The target was a carrier domain-containing protein from Bacillota.

Target sequence: MTIREAILQKIRGYQFVSAPVTGKSNLYTDLGFDSLSFVGLLFQIEEEYGITFGIMEMELCLQVDNLIAMTERKVREQDGNHD

Starting nanobody, numbered sequentially along the chain: QVQLVESGGGLVQPGGSLRLSCAASGFTISSAVLAWFRQAPGKEREGVSWLSSSGRRTTYVDSVKDRFTISRHNANNTVYLQMNMLKPEDTAIYYCAALDLSGTDSGGGPKYYWGQGTQVTVSS

Predicted structure:
């Protein structure tokens, strides 16, 4: 399962999510997330991939495509980065 | 029946400390993302602190960073907020909240739980 598919599946798992989830969706305004469910979603992703979202990065992740891209980038850095 | 019951609030002078407790029943806190929220008079309720279900990840709003610490004790099913260097701006009702993830493997979604709140007043 791709990172994109996995993140979309996690978002769709929240019971209050009734609208179609697309890459352009905003978690707060389009999908009914609040700060508890949003931070909860980010923590789920961090645990699955062994990554960490910074506080400044979290606000960018309210749009689904940005969340996916940020996750993909952080996984790439983790896997290919031996700094 | 799920309950979150906060305690430990009160009146404290600026610079003082308080420790809030939130006793959980009806679910296991190690299966949940745990949080503290607060609501000051005339303001919207805001998140203050979050703790991941694994216990390995915490985050804080900037205004409380380095002064507040969220923690939990799984055997007592209790979450805590240690509040140090308190300021008048911290005056609020503090709420314990949980996002219970235990049903996600069996097709259920995450579930929200909220406490009733405990008053913290920071005043000289």

All structures and binding changes here were predicted by computation, not measured.

With tryptophan in place of Leu99 in the nanobody's CDR3, predicted binding moved sharply downward. The leucine had rested against the target's Tyr14 and Leu36. The variant could not be placed reliably on the target, possibly because the indole was too bulky, and the starting design remained the running best.

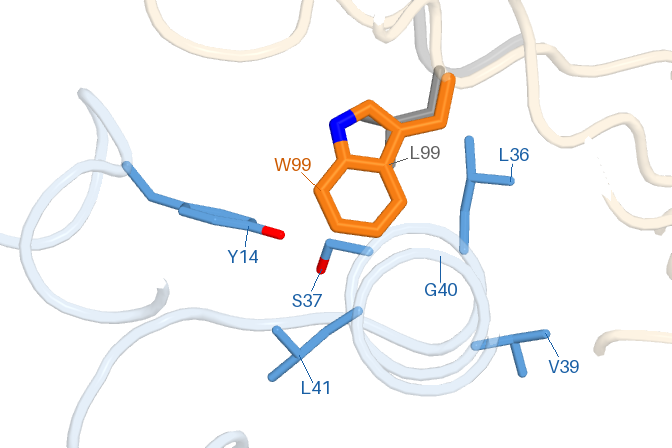
Tryptophan in place of Leu99 near target Tyr14 and Leu36, with the old side chain gray, the new one orange and target residues blue. These views use one predicted model apiece and draw its polar contacts as dashes; the description keeps to bonds found in a majority of the models.

As far as predicted binding went, methionine in place of Arg56 in CDR2 was detrimental. The arginine had formed a salt bridge with the target's Glu47, whereas uncharged methionine found no lasting partner. Losing that pairing was the likely cost, and arginine stayed.

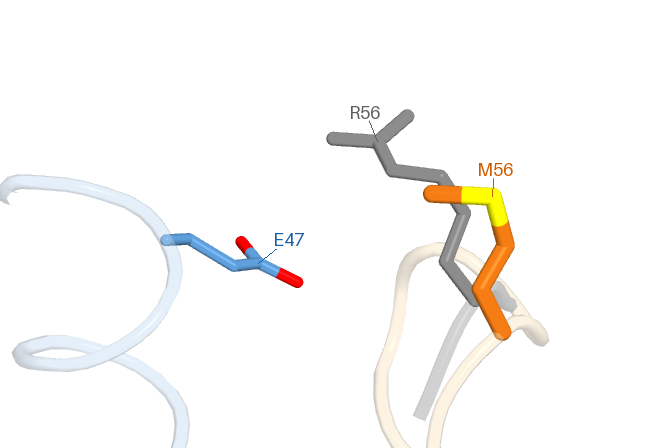
Methionine in place of Arg56, with target Glu47.

A design with threonine in place of Leu51, glycine in place of Ser52 and valine in place of Tyr112 was predicted to bind worse than the running best. Position 51 only grazed the target's Phe43 either way, while position 52 lost its packing against that ring. In CDR3, valine kept the tyrosine's contact with target Phe16 but lost Asp34, Leu36 and Ser37, hydrogen bonds included. Either loss could have outweighed the packing gained elsewhere, and the design was dropped.

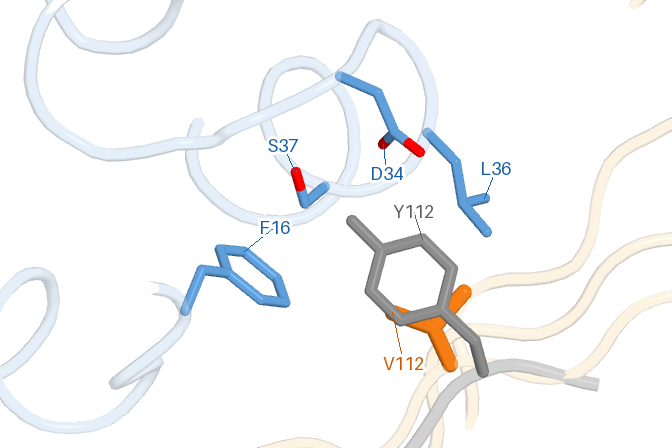
Valine in place of Tyr112, with target Phe16, Asp34, Leu36 and Ser37.

Lysine in place of Ser54, proline in place of Leu99 and phenylalanine in place of Tyr112 together sent predicted binding steeply downward. No dependable complex emerged, and none was kept. The mutations removed the hydroxyls that had bonded to the target's Glu47 (from Ser54) and its Asp34 and Ser37 (from Tyr112), and proline may have distorted CDR3. Their effects could not be separated.

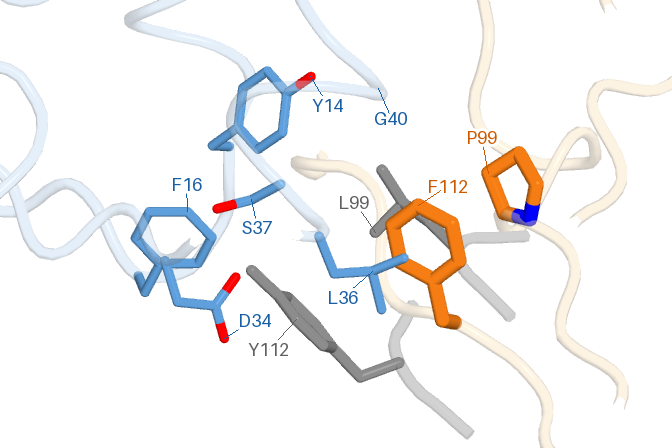
Phenylalanine in place of Tyr112 and proline in place of Leu99, with target Tyr14, Phe16, Asp34 and Leu36.

For modelled binding, tyrosine in place of Pro110 in CDR3 was detrimental. It retained the proline's contact with target Tyr14, reached Gly13 and hydrogen-bonded to Gln44. These added contacts did not explain the decline; proline, which stayed, may have been holding the loop in shape.

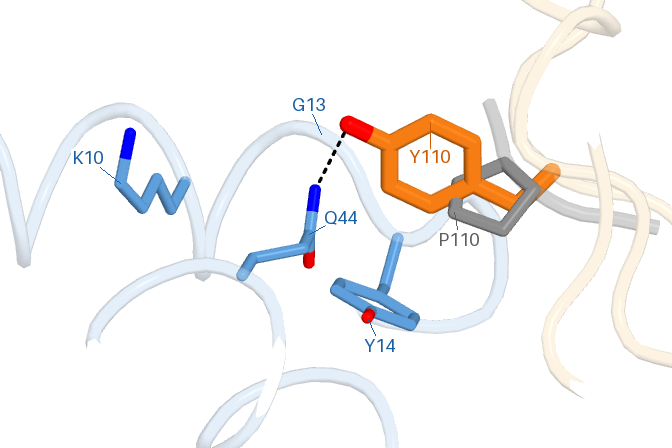
Tyrosine in place of Pro110, with target Gly13, Tyr14 and Gln44.

The design with proline in place of Gly109 was predicted to bind better and became the running best. Glycine had only brushed the target's Gly13 and Gln15. Proline packed against Gln15, and the backbone of nanobody Gly107 gained a hydrogen bond to the same residue, while other packing shifted. Stiffening a glycine-rich stretch of CDR3 plausibly helped it settle against this target loop.

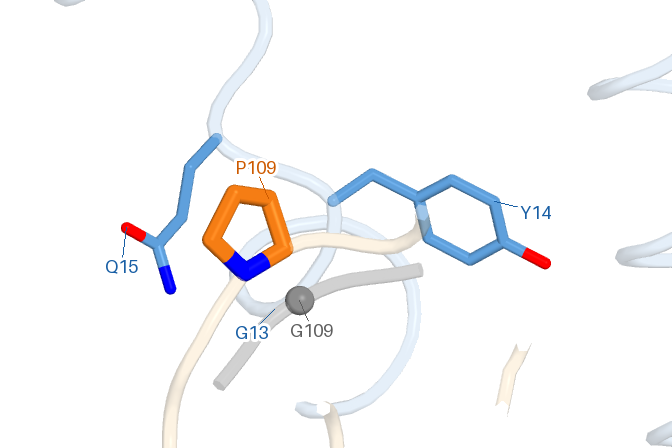
Proline in place of Gly109, with target Gly13, Tyr14 and Gln15.

Serine in place of Thr28 in CDR1 moved predicted binding in neither direction. Neither residue made persistent contact with the target, so the lost methyl group probably mattered little. Threonine stayed.

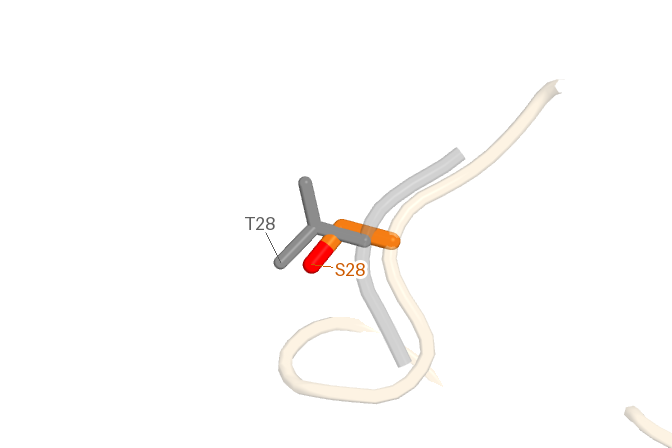
Serine in place of Thr28, with no target residue near enough to draw.

Aspartate in place of Leu51, alanine in place of Leu99 and glutamate in place of Pro109 were jointly very detrimental to expected binding. The design had no reliable placement and was discarded. Leu99 had packed against the target's Leu36 and Ser37, and Pro109 against its Gln15. Leu51 hardly met the target, but a charge there might have disturbed the nanobody's fold. No single cause could be isolated.

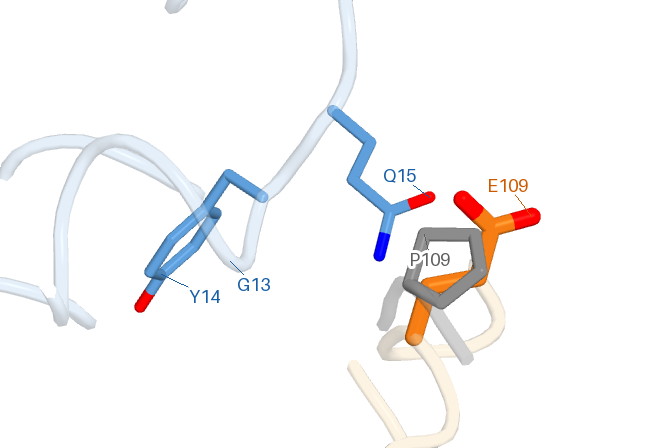
Glutamate in place of Pro109, laid onto the earlier design's pose, with target Gly13, Tyr14 and Gln15.

A design with threonine in place of Ser106, glycine in place of Pro109 and glutamine in place of Tyr112 was predicted to be about equivalent to the running best. Position 106 stayed clear of the target, and both the packing and the hydrogen bond to target Gln15 disappeared. Glutamine still bonded to target Asp34 and touched Leu36, but gave up Phe16 and Ser37. New packing by the nanobody's Leu99 and Trp114 may have compensated. The running best was unchanged.

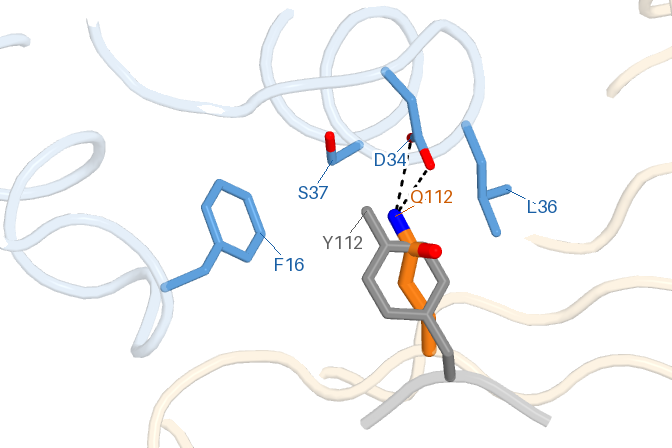
Glutamine in place of Tyr112, with target Phe16, Asp34, Leu36 and Ser37.

With proline in place of Gly103, isoleucine in place of Thr104 and arginine in place of Tyr112, predicted binding moved upward, and all three were carried forward. Pro103 had no stable target contact, and Ile104 only skimmed the target's Gln44. Arginine preserved the tyrosine's packing on target Phe16, Asp34 and Leu36. It lost the hydrogen bond to Ser37 but formed one to the Gly32 backbone and a salt bridge with Asp34. A positive charge suited this acidic spot, although the other mutations could have contributed by shaping CDR3.

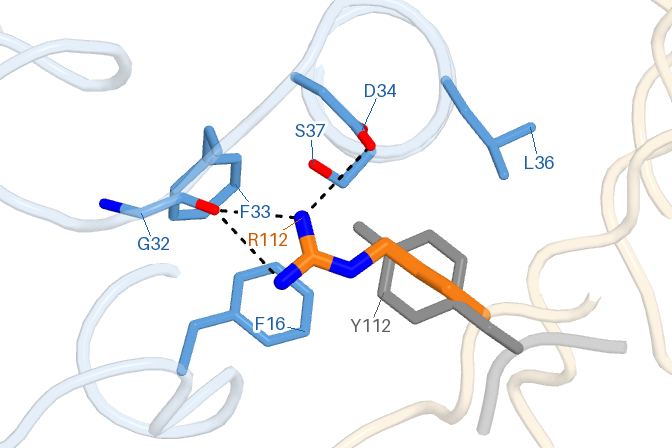
Arginine in place of Tyr112, with target Phe16, Gly32, Asp34 and Leu36.

In terms of computed binding, asparagine in place of Leu101 was strongly detrimental and was not kept. Leucine had only lightly touched the target's Tyr14 and Gln44. Asparagine retained just the latter, and the hydrogen bond from nanobody Gly107 to target Gln15 was lost. These modest changes hardly explained so large a drop, which suggested that the hydrophobic leucine supported CDR3 itself.

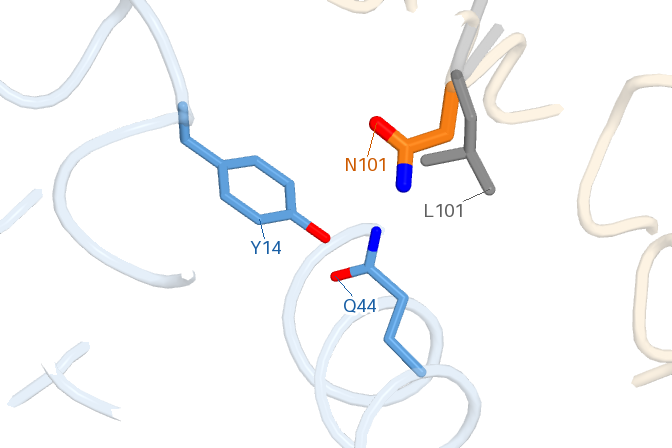
Asparagine in place of Leu101, with target Tyr14 and Gln44.

The design with threonine in place of Ser106, this time alone, was predicted to bind about as well as the running best. Neither side chain engaged the target, consistent with a tolerant spot in CDR3. Serine was retained.

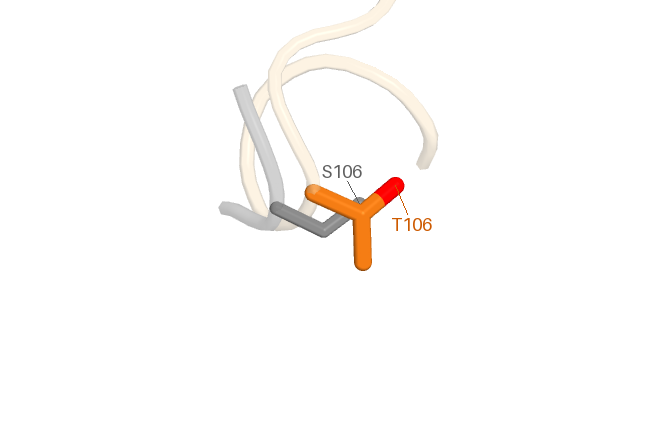
Threonine in place of Ser106, with no target residue near enough to draw.

Isoleucine in place of Trp50 in CDR2 took predicted binding downward. Both packed against the target's Val39 and Phe43, but isoleucine lacked the ring NH that had bonded to the backbone of target Ser35. Contacts made by the nanobody's Val33, Gly107 and Arg112 also lapsed. Hydrophobicity alone seemed insufficient, and tryptophan stayed.

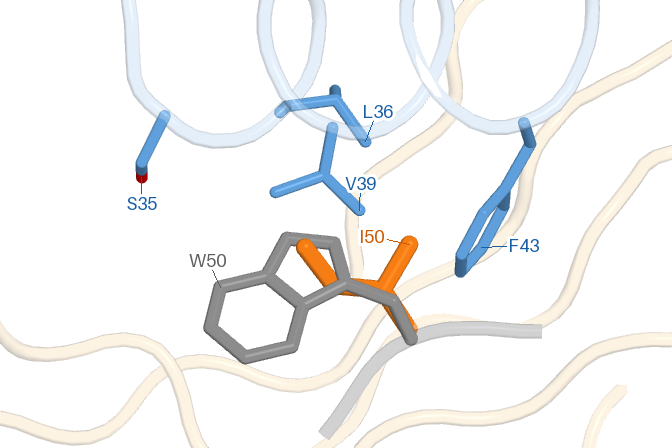
Isoleucine in place of Trp50, with target Ser35, Val39 and Phe43.

As for predicted binding, lysine in place of Arg112 was roughly neutral. It kept the salt bridge with target Asp34 and the packing on Phe16, but lost Gly32 and Leu36, while the nanobody's Trp50 and Thr59 gained packing. The shared charge may have made the two interchangeable. Arginine remained in the running best.

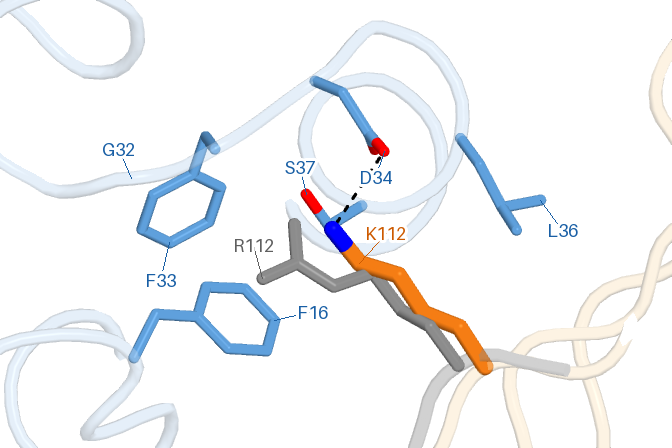
Lysine in place of Arg112, with target Phe16, Gly32, Asp34 and Leu36.

The design with methionine in place of Pro110 was predicted to bind far worse and was set aside. Proline had packed against the target's Tyr14 and Phe16. Methionine traded Phe16 for Gly13, and nanobody Gly107 lost its hydrogen bond to target Gln15. As with tyrosine here, the likely problem was losing proline's compact, rigid ring.

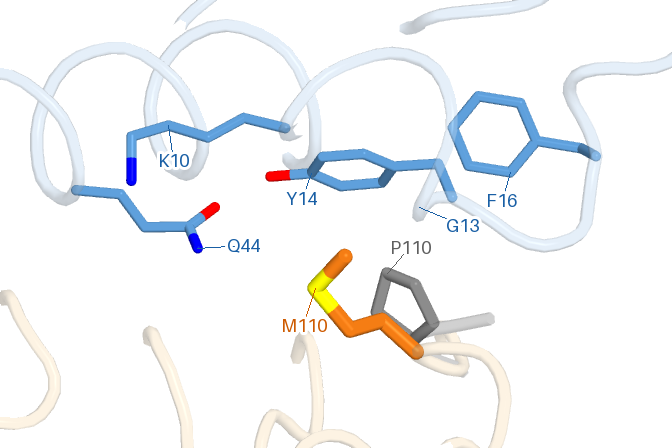
Methionine in place of Pro110, with target Gly13, Tyr14 and Phe16.

With proline in place of Thr58 in CDR2, predicted binding went downward. Threonine's faint contact with target Phe43 vanished, as did the hydrogen bond from nanobody Ser54 to target Glu47 and the packing of nanobody Thr59 on Phe43. Proline probably distorted the backbone that positioned these neighbors, and it was not kept.

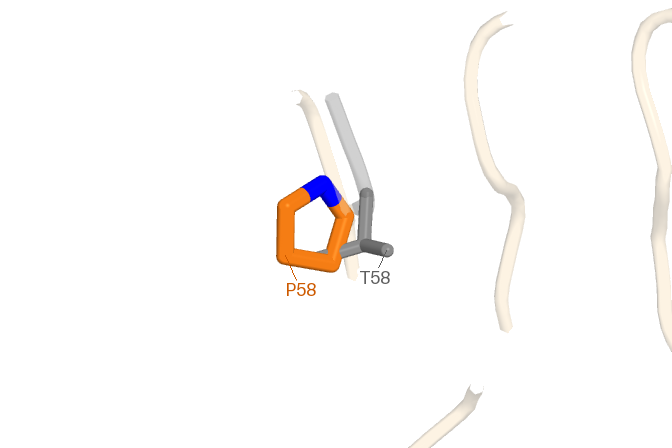
Proline in place of Thr58, with no target residue near enough to draw.

The overall best design carried Pro103, Ile104, Pro109 and Arg112. It had a confidently modelled interface and was predicted to bind far better than the starting nanobody.

Final sequence: QVQLVESGGGLVQPGGSLRLSCAASGFTISSAVLAWFRQAPGKEREGVSWLSSSGRRTTYVDSVKDRFTISRHNANNTVYLQMNMLKPEDTAIYYCAALDLSPIDSGGPPKRYWGQGTQVTVSS

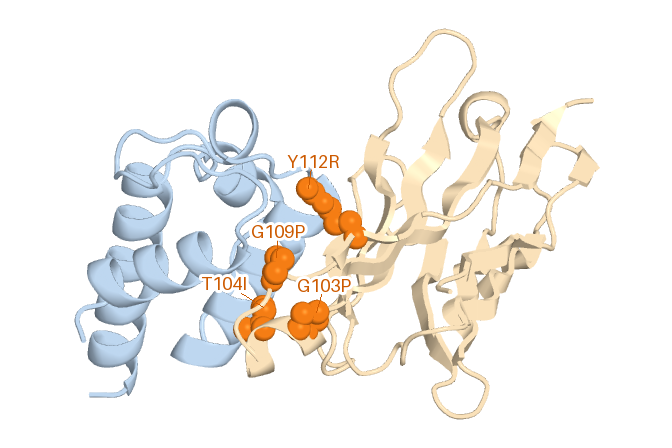
The final complex, with the target pale blue, the nanobody pale orange and side chains differing from the start as orange spheres.

The predictions favored covering the target's hydrophobic helical face at Leu36, Val39 and Phe43 with the nanobody's Val33, Phe37, Trp50 and Leu99, with tryptophan also bonding to the target's Ser35 backbone. Beside that face, target Glu46 and Glu47 suited basic or hydrogen-bonding partners: nanobody Arg57, Ser54 and Arg56, although the last made no steady contact in the final model. At nanobody position 112, arginine or lysine complemented target Asp34, and neutral hydrogen-bond donors also appeared workable. Against the target's Tyr14, Gln15 and Phe16, the predictions favored a firm CDR3 with prolines at 109 and 110, and leucine nearby at 101.

They disfavored replacing Pro110 or Leu99, though only tryptophan was tested alone at 99. They also weighed against polar asparagine at 101, smaller isoleucine at 50, uncharged methionine at 56 and backbone-restricting proline at 58.